Student: The target is a 4Fe-4S ferredoxin from Planctomycetota bacterium: MARLIHDEKLCTGCRTCMMVCAVVNQGAANPKKAALRIVPHMPEPRFSAVVCNQCGHCADVCPNDAIEKRDGVYVINADNCTACYSCVDECPQNAIFTHPDMETPIKCVLCGECVQECPRSALSIAD

The starting antibody Fv, numbered sequentially along each chain, is: VH: EVQLVESGGDLVKPGGSLKLSCAASRFTFSKYAMSWVRQTPDKRLEWVATISNKAKKTYYPDSVKGRFTISRDNAKNTLYLQMSSLRSEDTAMYYCARSDANIMDYWGQGTSVTVSS VL: DVVMTQTPLSLPVSLGDQASISCRSSQSALRKPGDYSLHWYLQKPGQSPKVLMYKASNRASGVSDRFSGSGSGTDFTLKISRVEAEDLGVYFCSQEKGVRTTFGAGTKLELK

A model of the two together, with the target as the first chain:
Amino acid sequence: MARLIHDEKLCTGCRTCMMVCAVVNQGAANPKKAALRIVPHMPEPRFSAVVCNQCGHCADVCPNDAIEKRDGVYVINADNCTACYSCVDECPQNAIFTHPDMETPIKCVLCGECVQECPRSALSIAD
Amino acid sequence: EVQLVESGGDLVKPGGSLKLSCAASRFTFSKYAMSWVRQTPDKRLEWVATISNKAKKTYYPDSVKGRFTISRDNAKNTLYLQMSSLRSEDTAMYYCARSDANIMDYWGQGTSVTVSS
Amino acid sequence: DVVMTQTPLSLPVSLGDQASISCRSSQSALRKPGDYSLHWYLQKPGQSPKVLMYKASNRASGVSDRFSGSGSGTDFTLKISRVEAEDLGVYFCSQEKGVRTTFGAGTKLELK
Repeated sequence: MARLIHDEKLCTGCRTCMMVCAVVNQGAANPKKAALRIVPHMPEPRFSAVVCNQCGHCADVCPNDAIEKRDGVYVINADNCTACYSCVDECPQNAIFTHPDMETPIKCVLCGECVQECPRSALSIAD
Repeated sequence: EVQLVESGGDLVKPGGSLKLSCAASRFTFSKYAMSWVRQTPDKRLEWVATISNKAKKTYYPDSVKGRFTISRDNAKNTLYLQMSSLRSEDTAMYYCARSDANIMDYWGQGTSVTVSS
Repeated sequence: DVVMTQTPLSLPVSLGDQASISCRSSQSALRKPGDYSLHWYLQKPGQSPKVLMYKASNRASGVSDRFSGSGSGTDFTLKISRVEAEDLGVYFCSQEKGVRTTFGAGTKLELK
């Protein structure tokens, strides 16, 4: 099962990944619309990430069957989504996000753009 | 206006089984999740079951899990609740409800289930 | 598990009074600004429950503007500006986490 992997040892906390994710997937230069979050642990020089692990629990809790598995990736079908936010409530990784300007929740679709643009190669996609 | 009509409520002995039906009309049934909610004699409301619009997923509280099975037939616009291993605490008025974004926006008139010796 | 506490359990009123009903949850109902998982239902005598308010402050179709809902986080209030006979009955709040819905115990609005 492919999923996004974050290596804290390489991450500097620059948040380029969040900006790229939001631009590519939402058309907005707004990192609060990204499908991942970089979390600082000050005063430690350590940065963790909140990322979807593609476990599929969001699909299990969707009462409108709006979350589909496509090639091992769970994708929200906006045409079927009613914005009930059950998936946000129940995500074990807390990796499904909301934004005031968006009805549909924001979830990683493994597009890989964050991997390509991380200047420290702190992100990868692994089986 | 949305119409939901429950049926199948009856008097049953403890340990018995009963199947409730809910006939839906005047809306596109297959686009909505559906729920059962019961009202006990003390007038409290308790969510009992939900089924997704395409019937791929079902959801239950611990109080009925393993004993109750929610199902639907989208071709017949009908929702069902199969109840087994019935207990006296299952005595209630059972309502069928339409869920729209987890809001139960329309309710039927209810069907009465009594579990008594 | 969510615990919903409604107060009062019984609210005697005269027609024309203002009425106020409280609902408190053990867990926040906030999803995002303007989107709450808290709803109100009215059950009139001899009838099934009907949705009255959704997402804390939005009136359901056909509900009089005499009804207003407010609150945030864990504390919510339903207000009726001028009680009419058609408003009598039992008011329930609800909250969901995922699809799991919890109802309050109800507030009976009745004539003095």

All structures and binding effects here are computed rather than measured.

Does the light p.Asp35Thr mutant bind less well than the starting design?

Tutor: Yes, it is predicted to bind less well. In CDR-L1, Asp35 rests against target Tyr85, whereas threonine makes no lasting contact. Its branched side chain may be poorly shaped to reach the ring. Aspartate stays.

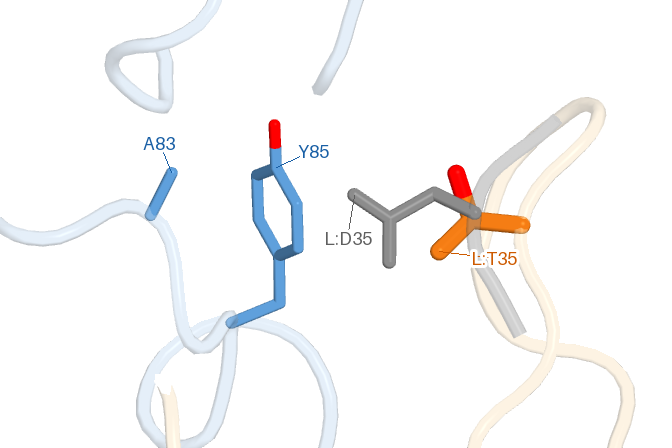
Light p.Asp35Thr, with the old side chain gray, the new one orange, and target Ala83 and Tyr85 blue. Dashes in these pictures mark polar contacts in a single prediction; only those that persist from model to model count as bonds in the text.

Student: Explain what heavy p.Lys54Arg does to binding.

Tutor: It leaves predicted binding about the same. Either residue at this CDR-H2 position lies against target Asp65 and hydrogen-bonds to it through the binder's backbone. Arginine keeps the positive charge and adds a bond to Asp65's backbone, without evident benefit. The starting sequence remains the working design.

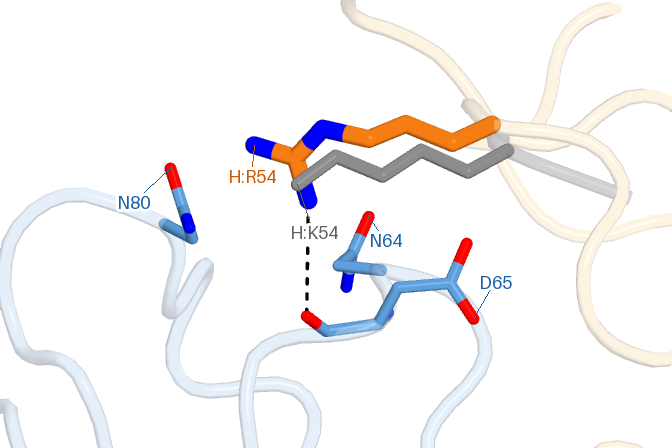
Heavy p.Lys54Arg beside target Asn64, Asp65 and Asn80.

Student: Summarise the binding consequence of light p.Pro33Arg.

Tutor: Enhanced binding is predicted. The CDR-L1 proline touches target Pro100; arginine instead lies against target Tyr85 and Val88 and forms a salt bridge with Asp89. Its long, positively charged side chain seems suited to this mixed hydrophobic and acidic patch.

Other contacts shift too. Light Lys32 gains contact with target Asp89 and hydrogen bonds to the Asp89 and Cys91 backbones. Heavy Tyr59 and Asn102 lose their packing against target Val61 and Cys84 respectively, and light Arg31 loses its bond to the Cys84 backbone. The mutation enters the working design.

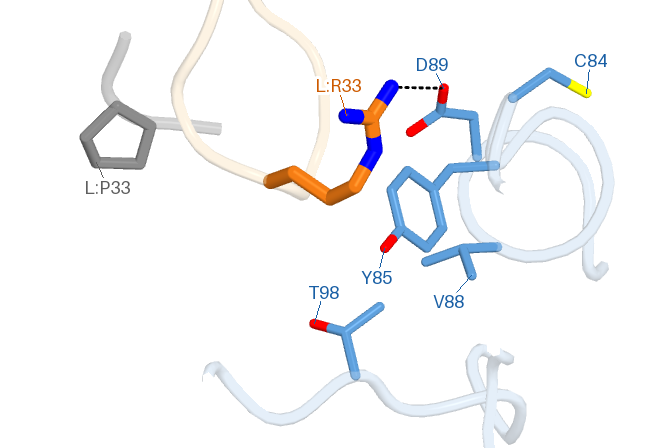
Light p.Pro33Arg, with the old binder overlaid on the new pose, near target Tyr85, Val88 and Asp89.

Student: Is the antibody a worse binder after light p.Arg31Leu?

Tutor: Yes, it is predicted to bind far worse than the working design. Arg31 in CDR-L1 sits against target Asp89, and with leucine the complex cannot be modelled reliably. Losing a positive charge beside that carboxylate is a plausible cause. Arginine stays.

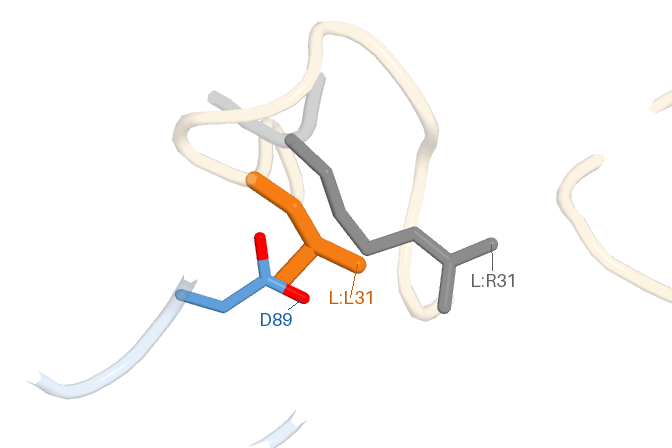
Light p.Arg31Leu beside target Asp89.

Student: Tell me whether the light p.Gly98Phe mutant gains or loses affinity.

Tutor: It gains predicted affinity. This CDR-L3 glycine only grazes target Ser86 and Glu90, while phenylalanine settles against Val61 and Glu90, both in target helices. The ring probably fills space that glycine leaves empty, covering the valine and the carbon portion of the glutamate. The mutation is carried forward.

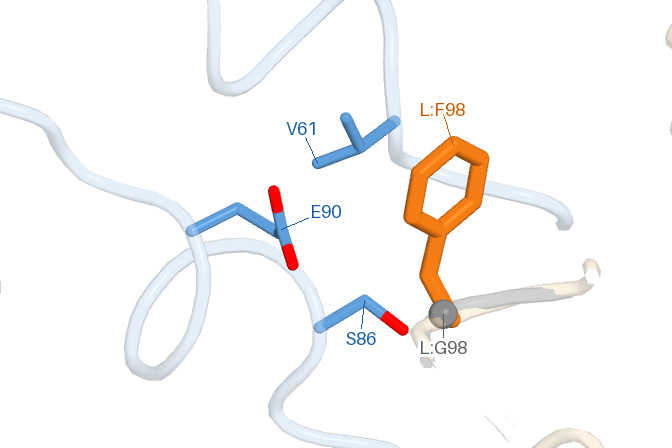
Light p.Gly98Phe with target Val61, Ser86 and Glu90.

Student: Does the heavy p.Ala101Lys mutant bind less well than the working design?

Tutor: No, it is expected to bind better. Ala101 in CDR-H3 touches target Cys84. Lysine preserves that contact and adds a hydrogen bond to the backbone of target Thr82. Its length and amino group likely let it reach a loop carbonyl that alanine's methyl cannot engage. Lysine joins the working design.

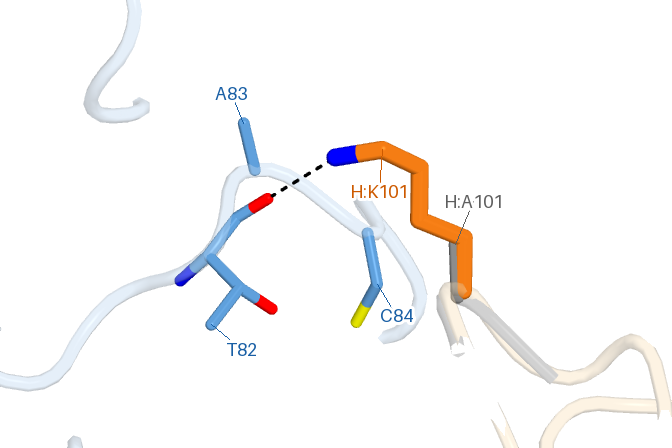
Heavy p.Ala101Lys near target Thr82, Ala83 and Cys84.

Student: What does heavy p.Asn102Tyr do to binding?

Tutor: It severely impairs modelled binding. Asn102 in CDR-H3 hydrogen-bonds to target Ser86. Tyrosine instead bonds to the target's Val61 backbone and leans on Pro63, while heavy Ala33 and Ser52 lose contact with that proline. Light Lys97 also leaves target Glu90. Although light Arg33 gains a backbone hydrogen bond to target Asp89, light Asp35 comes close to that same negative charge. The bulky ring appears to win its contacts at the expense of the surrounding fit, so asparagine stays.

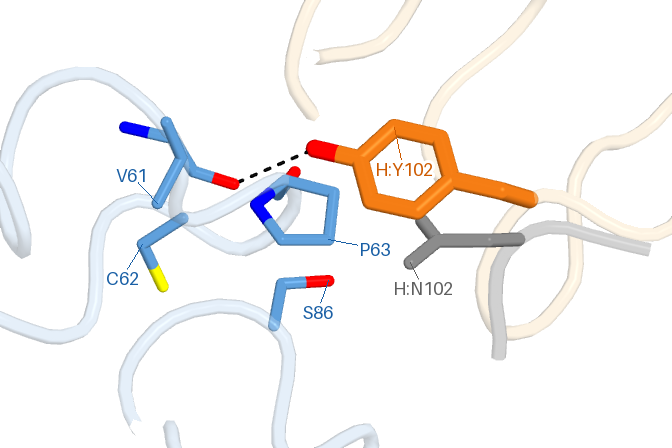
Heavy p.Asn102Tyr with target Val61, Pro63 and Ser86.

Student: Sum up the effect of light p.Lys32Tyr.

Tutor: Greatly reduced binding is predicted. From CDR-L1, Lys32 touches target Asp89 and hydrogen-bonds to Asn94 and the backbones of Asp89 and Cys91. Tyrosine merely rests against Asn94. A flexible lysine can donate to several oxygens at once, which a rigid ring with one hydroxyl probably cannot match. Lysine is retained.

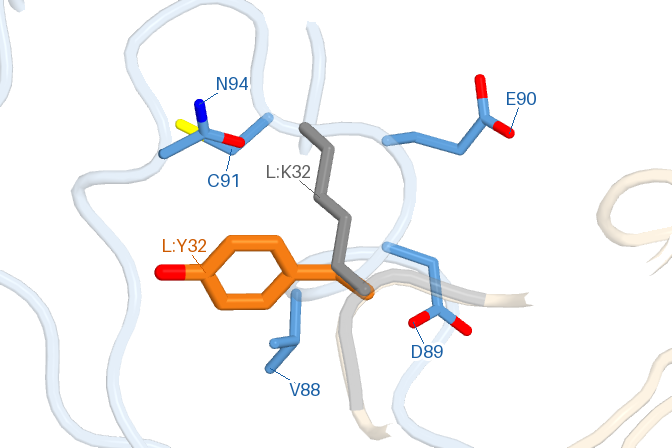
Light p.Lys32Tyr near target Asp89, Cys91 and Asn94.

Student: Is binding worse after heavy p.Tyr59His?

Tutor: Yes, computed binding is far worse. Both residues hydrogen-bond from CDR-H2 to the backbone of target Asp60, so the local contact does not explain the drop. Elsewhere, heavy Asn53 loses its bond to the target's Asn64 backbone, and light Lys97 loses contact with target Glu90. The shorter side chain may shift how the antibody sits. Tyrosine stays.

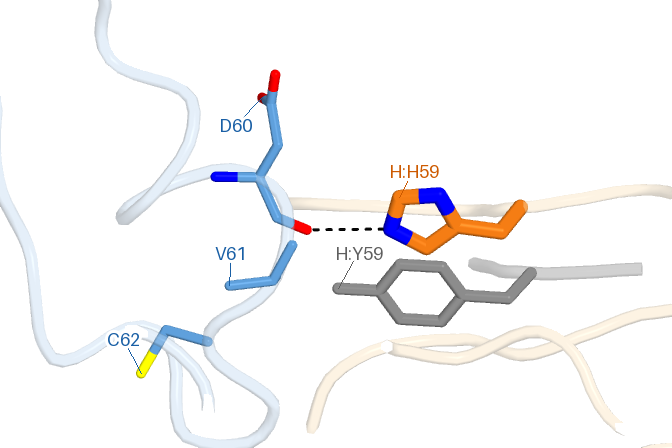
Heavy p.Tyr59His beside target Asp60, Val61 and Cys62.

Student: Does the heavy p.Ser52Met mutant gain or lose affinity?

Tutor: It loses a great deal of predicted affinity. Ser52 in CDR-H2 nestles against target Pro63 and hydrogen-bonds to Asp65. Methionine yields no trustworthy bound arrangement, so its contacts are unknown, but it lacks the hydroxyl and may be too long for the space. Serine stays.

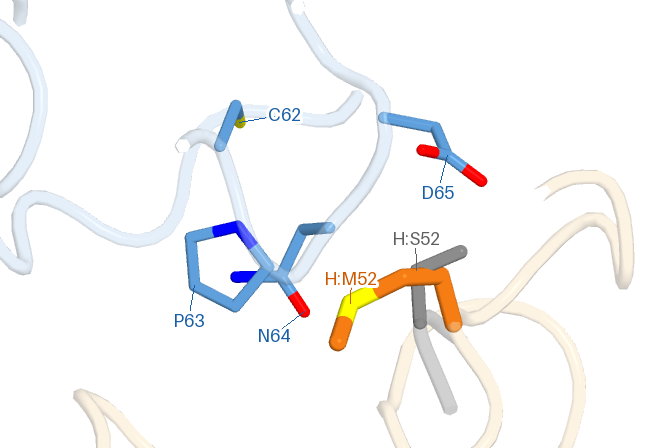
Heavy p.Ser52Met with target Pro63, Asn64 and Asp65.

Student: Does the heavy p.Ser52Leu mutant bind less well than the working design?

Tutor: Yes, far less well in the prediction. Leucine also leaves the binding geometry uncertain. Since both flexible and branched hydrophobic replacements fare badly, the site beside target Pro63 and Asp65 probably suits a small hydrogen-bond donor, though these mutants cannot separate size from polarity. Serine is kept.

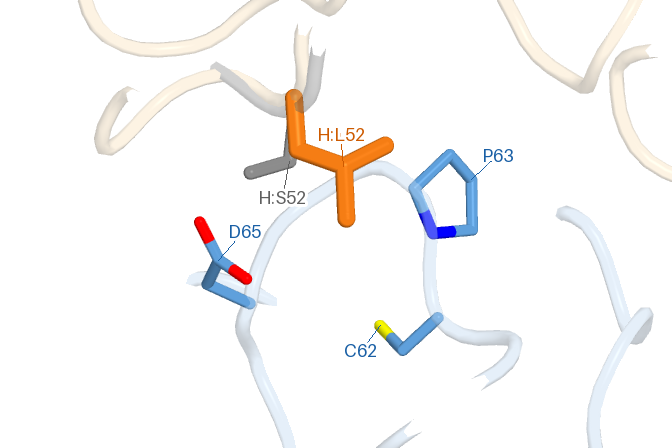
Heavy p.Ser52Leu with target Cys62, Pro63 and Asp65.

Student: Explain how light p.Val99Thr affects binding.

Tutor: It sharply impairs predicted binding. Val99 in CDR-L3 just brushes target Pro63, and threonine has no persistent contact. Exchanging a methyl for a hydroxyl may be unfavorable beside the nonpolar proline ring, but so faint a contact hardly explains so large a loss. Valine stays.

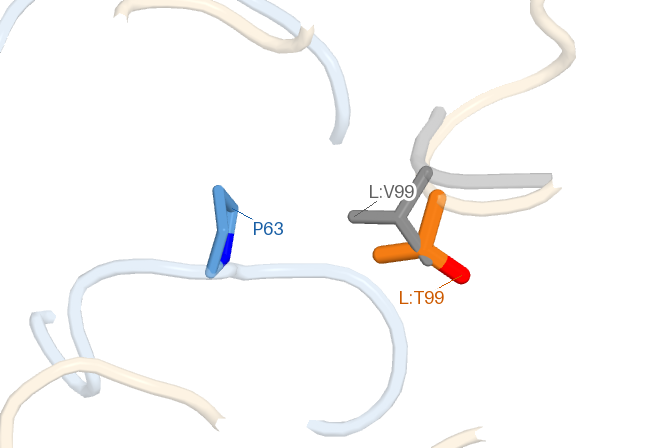
Light p.Val99Thr beside target Pro63.

Student: What is the binding consequence of heavy p.Lys54Tyr?

Tutor: Modelled binding is enhanced. Like lysine, tyrosine lies against target Asp65 and bonds to it through the CDR-H2 backbone. Next door, heavy Asn53 switches its hydrogen bond from the backbone of target Asn64 to its side chain. With arginine no better than lysine and tyrosine ahead, positive charge seems unnecessary here, although the contacts do not clearly explain the gain. Tyrosine enters the working design.

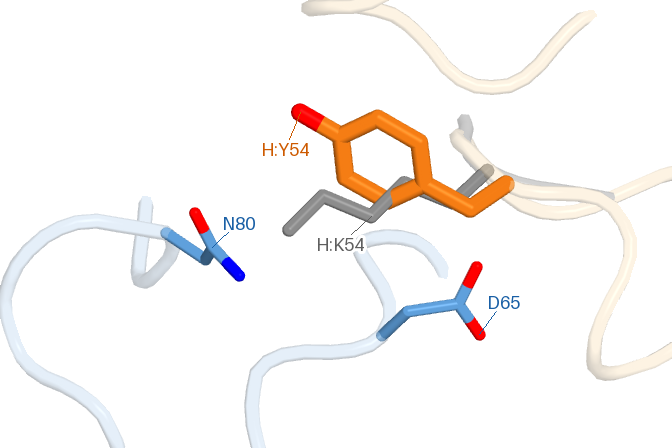
Heavy p.Lys54Tyr near target Asp65 and Asn80.

Student: Is the antibody a worse binder after light p.Lys97Tyr?

Tutor: Yes, it is expected to bind worse. Lys97 in CDR-L3 rests against target Glu90. Tyrosine keeps that contact and adds a hydrogen bond to it, while heavy Asn53 regains its bond to the target's Asn64 backbone. Those additions may not repay the loss of a positive charge near the glutamate. Lysine stays.

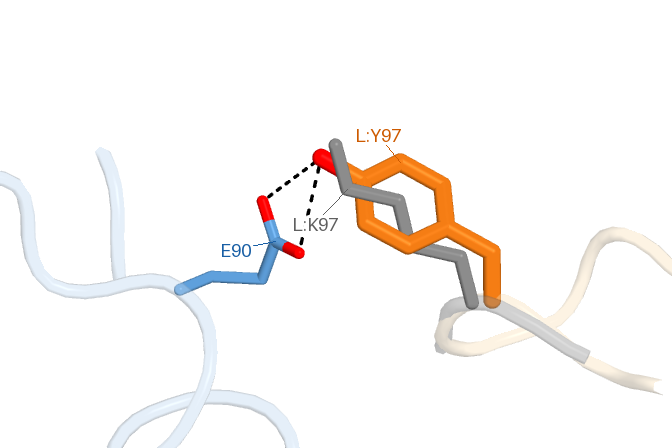
Light p.Lys97Tyr beside target Glu90.

Student: Tell me whether heavy p.Tyr59Glu raises or lowers affinity.

Tutor: It lowers predicted affinity steeply. In the working design, Tyr59 lies against target Asp60 and hydrogen-bonds to the Asp60 and Cys62 backbones. Glutamate holds no stable contact, heavy Lys57 loses its salt bridge to Asp60, and light Lys97 leaves target Glu90, although heavy Asn53 recovers its bond to the target's Asn64 backbone. Repulsion from Asp60 may contribute, but histidine's poor showing suggests that tyrosine's shape and reach matter too. The mutation is dropped.

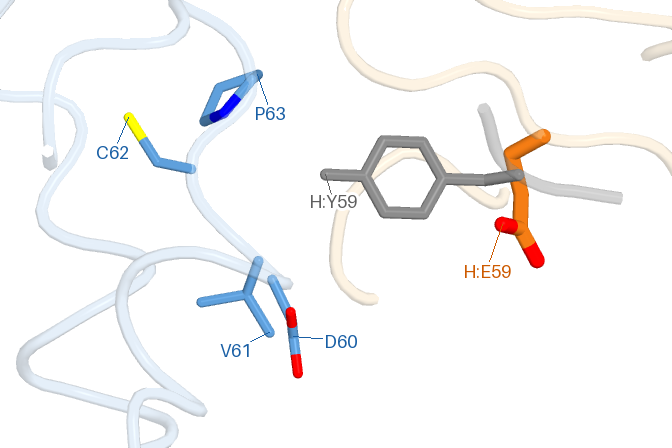
Heavy p.Tyr59Glu with target Asp60, Val61, Cys62 and Pro63.

Student: Which design comes out best overall?

Tutor: The one combining heavy p.Lys54Tyr and p.Ala101Lys with light p.Pro33Arg and p.Gly98Phe. It is predicted to bind far better than the start, and its interface is modelled with confidence.

Its sequence is: VH: EVQLVESGGDLVKPGGSLKLSCAASRFTFSKYAMSWVRQTPDKRLEWVATISNYAKKTYYPDSVKGRFTISRDNAKNTLYLQMSSLRSEDTAMYYCARSDKNIMDYWGQGTSVTVSS VL: DVVMTQTPLSLPVSLGDQASISCRSSQSALRKRGDYSLHWYLQKPGQSPKVLMYKASNRASGVSDRFSGSGSGTDFTLKISRVEAEDLGVYFCSQEKFVRTTFGAGTKLELK

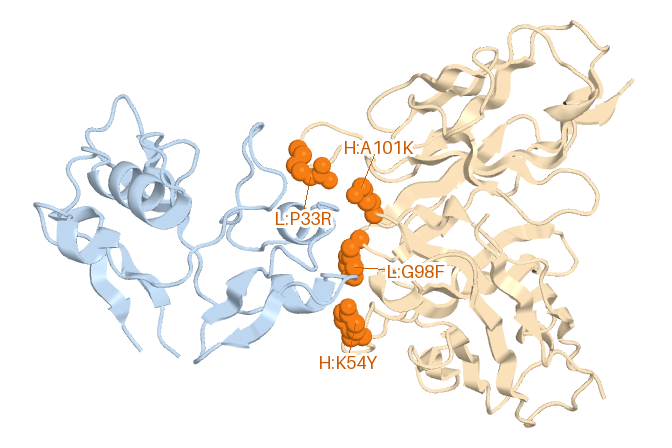
The whole final complex, with the target pale blue, the binder pale orange and the side chains that differ from the start as orange spheres.

Student: What does this target want from a binder?

Tutor: Around target Asp89 and Glu90, the predictions favor long, positive side chains: light Arg31, Lys32, Arg33 and Lys97. They favor nonpolar cover for target Val61 and Pro63, from light Phe98 and Val99.

Along the target stretch from Asp60 to Asp65, they prefer a small, polar heavy Ser52 and tyrosines at heavy 54 and 59, alongside hydrogen bonds from heavy Asn53 and a salt bridge from heavy Lys57. In CDR-H3, they favor a long donor, Lys101, for the target's Thr82 backbone and a compact Asn102 for its Ser86.

They argue against bulk at heavy 52 or 102, histidine or glutamate at heavy 59, threonine at light 35 or 99, and uncharged replacements for the light chain's basic contact residues. An extra hydrogen bond is not enough to improve predicted binding when the surrounding fit or charge pairing suffers.